# Reading a nanobody interface, change by change

An aspartate sits on a loop of the target, a negative charge beside a patch of leucine and aromatic side chains. The target is a C-type lysozyme inhibitor domain-containing protein from Pseudomonadaceae, and the binder is a nanobody. All structures and binding outcomes here are computed, and none has been measured.

Target sequence: MRAIPLLALVLLAGCSHWQAGPDAPFVHWKCLSPNDIHWRYADTERRQVDLKLGNAAQVHRLQRAPSTLGSFYSDGVIAFHDKGGGALVYRLADDELLAHGCSASLINL

Starting nanobody: QLQLVESGGGLVQAGGSMRLSCAASRNLSDYIQGWHRQAPGKQRELVAKILYSITFYADSVKGRFTISRDNTKNTVYLQMNSLKVEDTAVYYCAALDILDFETYWGQGTQVTVSS

Predicted starting complex, target first:
């Protein structure tokens, strides 16, 4: 009888849980504005984020740009600006605040 | 107190070029800076704006106008090429503080494009 193959448990442990790409889970951030946001890093180097506004199905792929205050991502239509004290999402055409005061859920406070 | 001072306006022939400047009294690297214009009998409209390396232009000026910023001089520029009579307006410098979303305005400069 042939021996049962050894089950090699390779522990892929570590901080790779939030691996980049379209399969990474979205994080839910609660906002002081009526709509919340869901977002993720789209790559491990944090050059891109995916952002969803409220319950909308549309995913916005935003590119990192240099900033002197916090982290700034945009696609030329909207901006996601994560600064200390709460993140902003705003439309570039008219500077409308789409979401503000966004941060990790109250559980993480 | 933030002060914005426009300069460079005046009279220009259609097809010509003009550069507007907006000098700020302090560093505005974390402001959305831009230009708006108001033609006689019309509402004020966005022309162009800049934050960090991101620019936005109204459709009516794309390809003709260029916004740029020199943070060492606390100055924002609007280069206007291929000017048309419909570009005649008072041009206002604006700065929006991303910390509180408050907008500060300059006093405006007249641009007149003659045919």
């Amino acid at each position: 009888m042939r021996a049962i193959p050894l089950l090699a448990l390779v522990l892929l442990a570590g901080c790779s849980h939030w691996q980049a790409g379209p399969d990474a889970p979205f994080v839910h951030w609660k906002c002081l504005s009526p709509n919340d946001i869901h977002w993720r890093y789209a790559d491990t180097e944090r050059r891109q984020v995916d952002l969803k506004l409220g319950n909308a199905a549309q995913v916005h792929r935003l590119q990192r740009a240099p900033s002197t205050l916090g982290s700034f991502y945009s696609d030329g239509v909207i901006a996601f600006h994560d600064k200390g004290g709460g993140a902003l999402v705003y439309r570039l055409a008219d500077d409308e605040l789409l979401a503000h005061g966004c941060s990790a859920s109250l559980i993480n406070l | 107190q933030l002060q914005l001072v426009e300069s460079g306006g005046g009279l220009v022939q259609a097809g010509g070029s003009m550069r507007l400047s907006c000098a700020a009294s302090r560093n505005l690297s974390d402001y959305i800076q831009g230009w708006h214009r108001q033609a006689p009998g019309k509402q004020r409209e966005l022309v162009a704006k800049i934050l960090y390396s991101i620019t936005f232009y109204a459709d009516s000026v794309k390809g003709r106008f260029t916004i740029s910023r020199d943070n060492t001089k606390n100055t924002v520029y609007l280069q206007m090429n291929s000017l048309k009579v419909e570009d005649t307006a008072v041009y206002y410098c604006a700065a929006l503080d991303i910390l509180d979303f408050e907008t500060y305005w300059g006093q405006g400069t007249q641009v007149t494009v003659s045919s």

Numbering runs sequentially along each chain, without an antibody scheme. The aspartate is target D95; residues not marked as the target's belong to the binder. Each trial alters the nanobody's binding loops (CDR1, CDR2 and CDR3), starting from the best design so far, called the reference.

## Trial 1

With I32->R + S53->L, would you expect a stronger or weaker binder?

Prediction: Weaker. In CDR1, I32 rests against target Y90. Arginine gives this up for a salt bridge to target D95 and a hydrogen bond to the backbone of target L92. In CDR2, leucine meets target P66, which serine only grazes. The new polar contacts may not repay the lost hydrophobic one, but either change could be responsible. The starting design remains the reference.

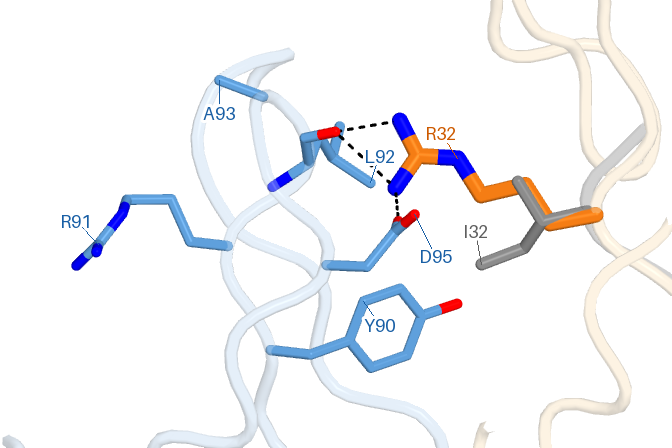
I32->R near target Y90, L92 and D95, with the old side chain gray, the new one orange and target residues blue. These views use one predicted model apiece and draw its polar contacts as dashes; a bond that most other predictions lack is treated as absent in the text.

## Trial 2

Which word fits the modelled binding of F101->W: stronger or weaker?

Prediction: Stronger. At this CDR3 position, both rings lie against target L88, Y90, D95 and L97. Tryptophan also hydrogen-bonds to the backbone of target D95. Its ring NH, a donor that phenylalanine lacks, plausibly explains the gain. W101 joins the reference.

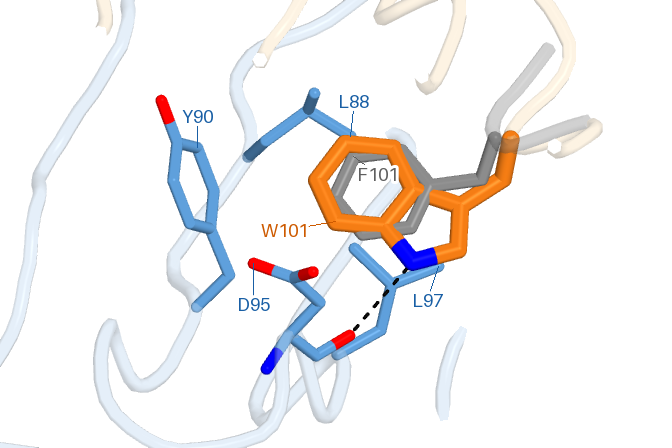
F101->W beside target L88, Y90, D95 and L97.

## Trial 3

What is the expected effect of D30->L + K49->N on binding?

Prediction: It should diminish greatly. In the reference, D30 of CDR1 hydrogen-bonds to target T68, while K49 of CDR2 pairs with target D95 and bonds to the backbone of target L92. The variant cannot be placed reliably, perhaps because leucine has no polar group and asparagine lacks lysine's charge and reach. Neither change is kept.

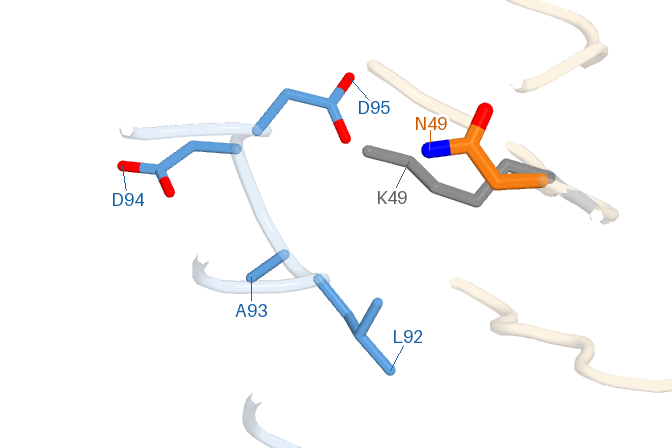
K49->N laid onto the reference pose, near target L92, A93 and D95.

## Trial 4

Would W101->S tighten or loosen the predicted grip on the target?

Prediction: Loosen it sharply. No dependable bound arrangement emerges. Serine is probably too small and polar to cover target L88, Y90 and L97 as the ring does. Because this change comes alone, the loss belongs to position 101, and tryptophan stays.

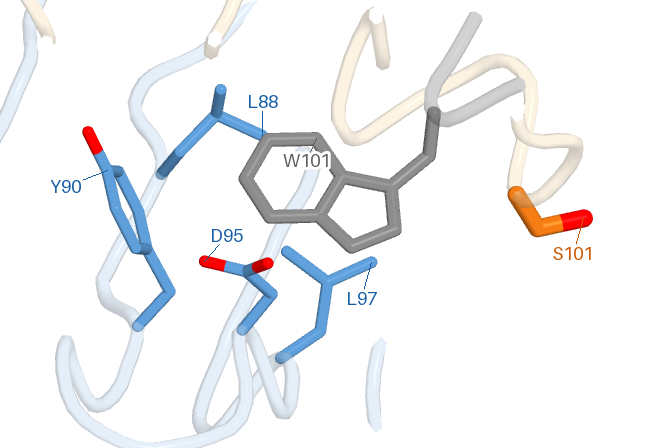
W101->S with target L88, Y90, D95 and L97.

## Trial 5

Is K49->Y + W101->M a predicted upgrade over the reference?

Prediction: No, it is a large downgrade. The modelled complex is too uncertain to show new contacts. Tyrosine cannot reproduce lysine's salt bridge to target D95, and methionine, although hydrophobic, lacks tryptophan's flat ring and donor. Either loss could matter, and both changes are dropped.

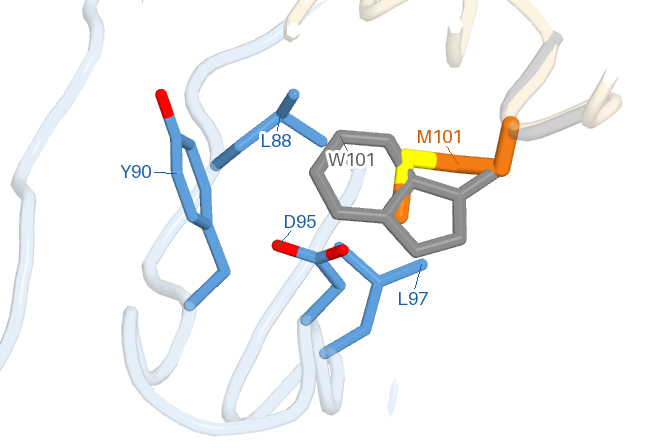
W101->M overlaid on the reference pose, beside target L88, Y90, D95 and L97.

## Trial 6

Should we expect the target to be bound less tightly after K49->F + L51->M?

Prediction: Yes, far less tightly. Phenylalanine removes the charge facing target D95, while methionine replaces a CDR2 leucine that leans on target F72. Losing the salt bridge is a plausible cause, but the variant has no trustworthy placement and neither change is isolated. The reference stands.

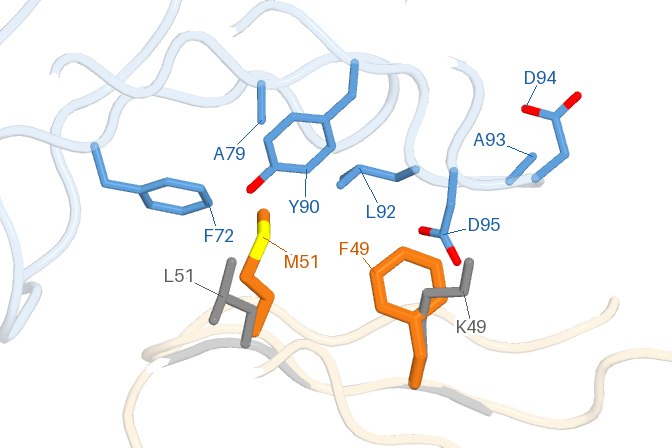
K49->F + L51->M laid onto the reference pose, among target F72, Y90, L92 and D95.

## Trial 7

Would you expect K49->H + W101->I to give a stronger or weaker binder?

Prediction: Much weaker. How this variant would sit on the target is unresolved. Histidine is shorter than lysine and mostly neutral, and isoleucine's side chain cannot donate a hydrogen bond. The salt bridge and the backbone bond to target D95 are therefore probably lost together. Neither change carries forward.

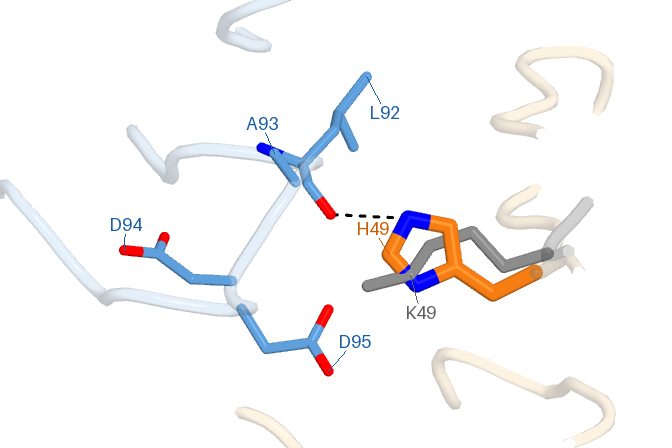
K49->H near target L92, A93, D94 and D95.

## Trial 8

Pick the word for the computed binding of L96->F: stronger or weaker?

Prediction: Weaker, by a wide margin. L96 in CDR3 sits against target D95, and with phenylalanine no convincing complex appears. The larger, rigid ring may crowd this spot or disturb the loop, though there are no contacts to confirm it. Leucine stays.

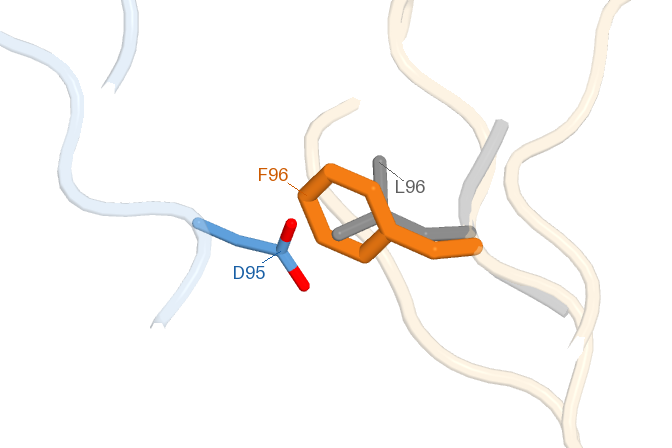
L96->F beside target D95.

## Trial 9

In brief, what should L51->V + F56->L do to binding?

Prediction: It is expected to enhance binding. Both CDR2 side chains shrink but stay hydrophobic. V51 still reaches target F72, and L56 touches target L92 as well as target A93, phenylalanine's partner. Elsewhere, K49 gains a hydrogen bond to the backbone of target A93 and I98 meets target H81, while I54 leaves target A65. Less bulk may let the loops settle more closely. The pair enters the reference.

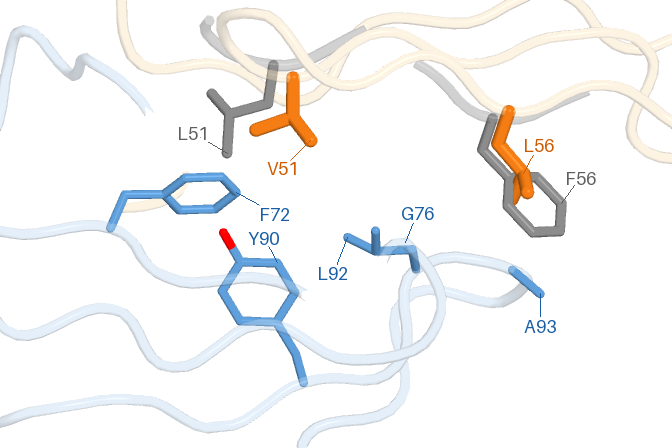
L51->V + F56->L with target F72, Y90, L92 and A93.

## Trial 10

Would D30->N tighten or loosen the modelled grip?

Prediction: Neither, likely. Aspartate hydrogen-bonds to target T68 and rests on target L69, whereas asparagine only brushes them. The backbone of binder S29 now bonds to target T68, which may compensate. With no clear gain, the reference keeps D30.

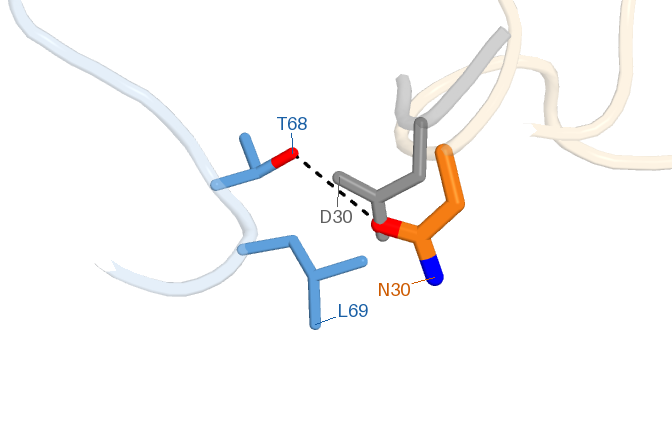
D30->N beside target T68 and L69.

## Trial 11

Is Y52->N + L96->G an upgrade for predicted binding?

Prediction: No, it is a steep downgrade. Y52 in CDR2 spans target S67, F72 and H81. Asparagine keeps only target F72 of these, though it bonds to the backbone of target P66. Glycine at 96 makes no lasting contact, I98 loses target H81, and W101 loses target L88. Reduced packing and a floppier CDR3 could both contribute. The pair is discarded.

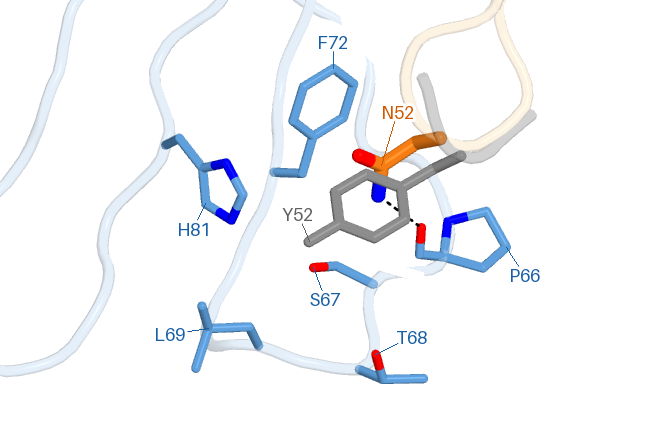
Y52->N among target P66, S67, F72 and H81.

## Trial 12

Is the target expected to be held less tightly after L56->F + W101->F?

Prediction: Yes, much less tightly. Both positions return to their starting residues. F56 loses target L92, and F101 loses target L88 and the backbone bond to target D95. K49 also gives up its bond to target A93. This agrees with trials 2 and 9, without showing each change's share. L56 and W101 remain.

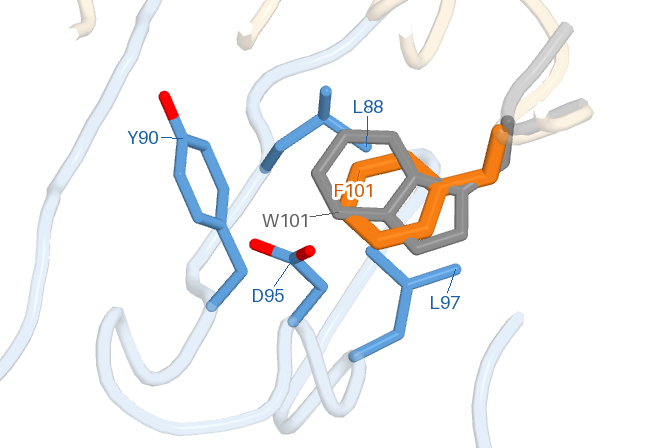
W101->F against target L88, Y90, D95 and L97.

## Trial 13

Would you predict a stronger or weaker binder from D30->N + S53->T?

Prediction: Neither; it is comparable to before. The S29 backbone again takes over the hydrogen bond to target T68. Threonine, with its extra methyl group, sits more firmly on target P66 than serine does, yet no net benefit appears. The reference is unchanged.

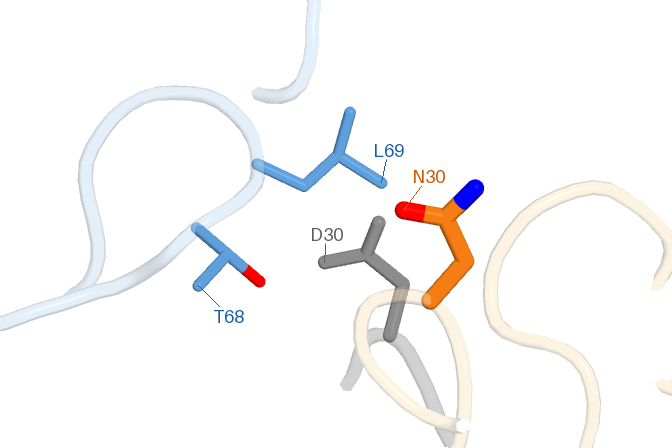
D30->N with target T68 and L69.

## Trial 14

Stronger or weaker: which describes the predicted binding of V51->W + I98->F?

Prediction: Weaker. W51 keeps target F72, reaches target L92 and hydrogen-bonds to target Y90. In CDR3, F98 retains target H81 but trades target K83 for target Y90. These contacts do not readily explain the decline; the added bulk may strain the fit. Both changes are set aside.

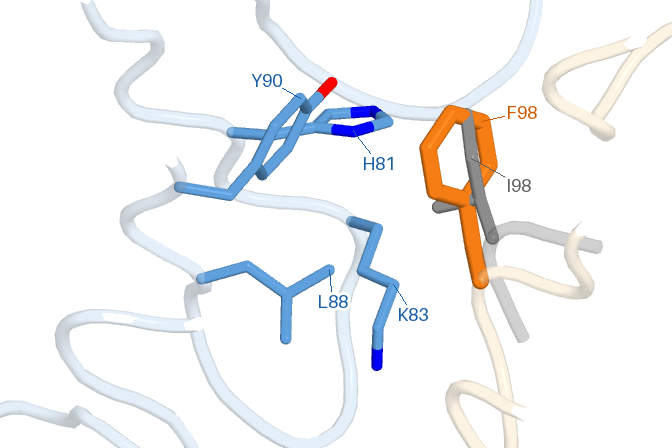
I98->F among target H81, K83, L88 and Y90.

## Trial 15

What effect on binding is expected from L99->Q + W101->Y?

Prediction: Essentially none. Tyrosine preserves tryptophan's contacts, including the backbone bond to target D95, suggesting that another aromatic donor can serve here. In CDR3, Q99 keeps leucine's contact with target L69 but loses target K83. The reference retains L99 and W101.

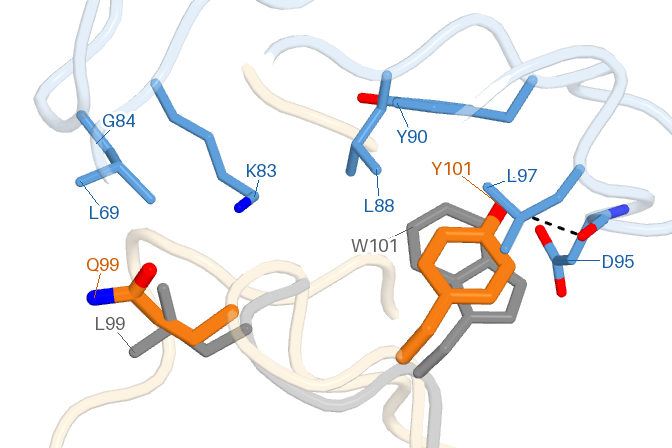
L99->Q + W101->Y near target L69, K83, Y90 and D95.

## Trial 16

Would I54->Y + W101->N tighten or loosen the computed hold on the target?

Prediction: Loosen it greatly. In CDR2, I54 touches only target F72. Tyrosine adds target A65, S74 and G76, with a backbone hydrogen bond to target S74. Asparagine at 101, however, has no stable partner. Given trial 4, the missing ring probably outweighs anything gained at 54. Neither change is adopted.

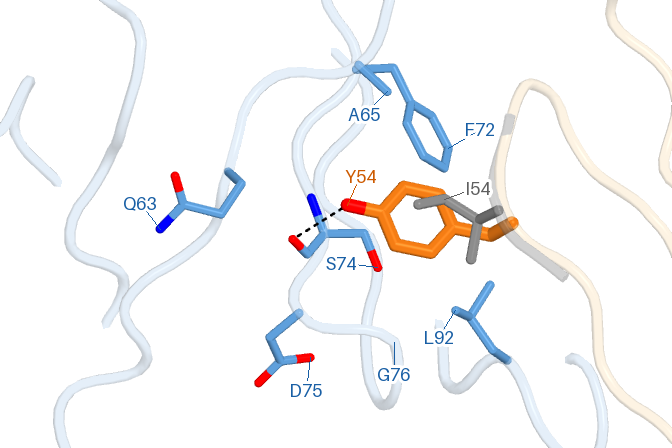
I54->Y beside target A65, F72, S74 and G76.

## Trial 17

Is W101->R a modelled upgrade over the reference?

Prediction: No, it is a major downgrade. Arginine still bonds to the backbone of target D95 and touches target L97, but loses target L88 and Y90. The hydrogen bond appears insufficient without a ring to cover that hydrophobic surface. Tryptophan stays.

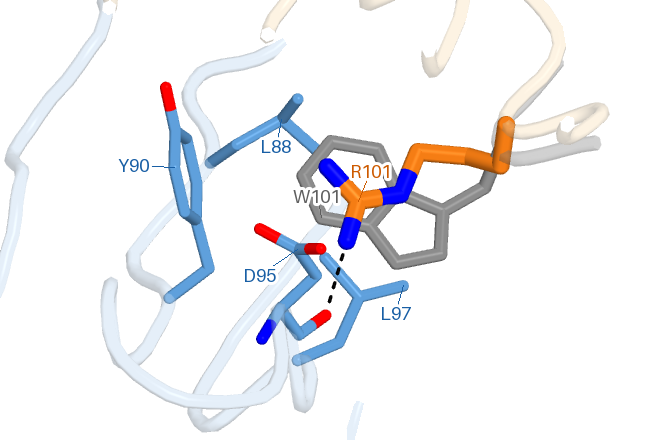
W101->R with target L88, Y90, D95 and L97.

## Trial 18

Will the modelled target be bound less tightly after I32->V + I54->V?

Prediction: No, more tightly. Each side chain loses a carbon and stays branched. V32 keeps target Y90, and V54 adds target S74 to its contact with target F72, while K49 loses its bond to target A93. A snugger fit is plausible, though these small shifts explain little and neither change is tested alone. Both are carried forward.

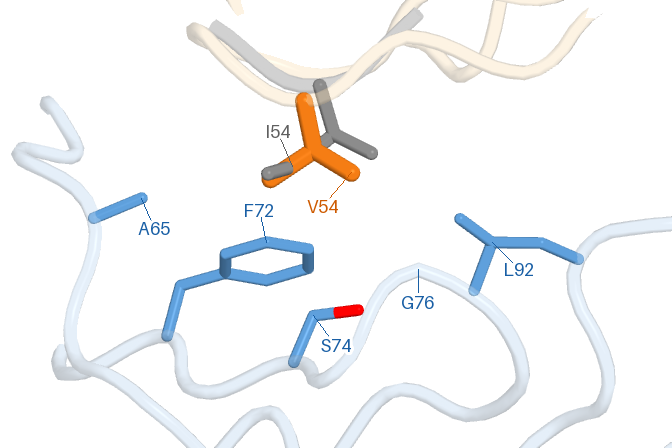
I54->V near target A65, F72 and S74.

## The resulting design

The best design comes from trial 18 and carries I32->V + L51->V + I54->V + F56->L + F101->W. It is predicted to bind far better than the start, and its interface is modelled with confidence.

Final nanobody: QLQLVESGGGLVQAGGSMRLSCAASRNLSDYVQGWHRQAPGKQRELVAKIVYSVTLYADSVKGRFTISRDNTKNTVYLQMNSLKVEDTAVYYCAALDILDWETYWGQGTQVTVSS

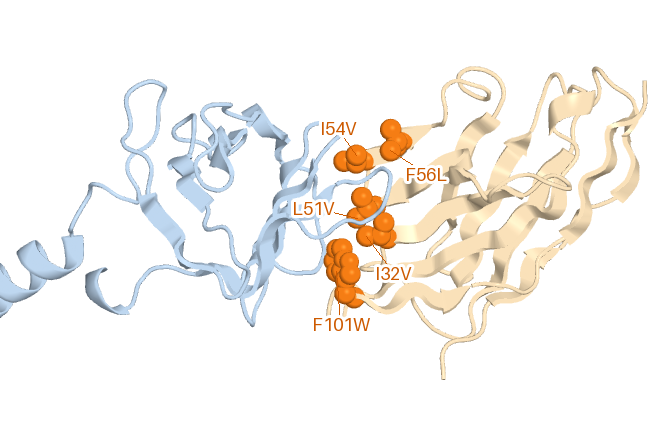
The whole final complex, with the target pale blue, the binder pale orange and side chains that differ from the start as orange spheres.

## What this target wants from a binder

The predictions favor an aromatic hydrogen-bond donor at 101, covering target Y90 and L97 while bonding to the backbone of target D95. Tryptophan serves, and tyrosine appears comparable in a paired change. They also favor leucine at 96 and lysine at 49, whose charge complements target D95. Every variant lacking K49 fares far worse, although each carries a second change.

Around target F72, Y90, L92 and A93, compact hydrophobic residues are favored: valine at 32, 51 and 54, and leucine at 56. Y52 supplies a ring against target F72 and H81, and I98 also meets target H81. All these preferences rest on paired changes. Position 30 tolerates asparagine, and positions 53 and 99 show some latitude.

The predictions argue against non-aromatic residues at 101, phenylalanine at 96, removing the charge at 49, and enlarging 51 and 98 together. Extra contacts alone do not ensure better predicted binding.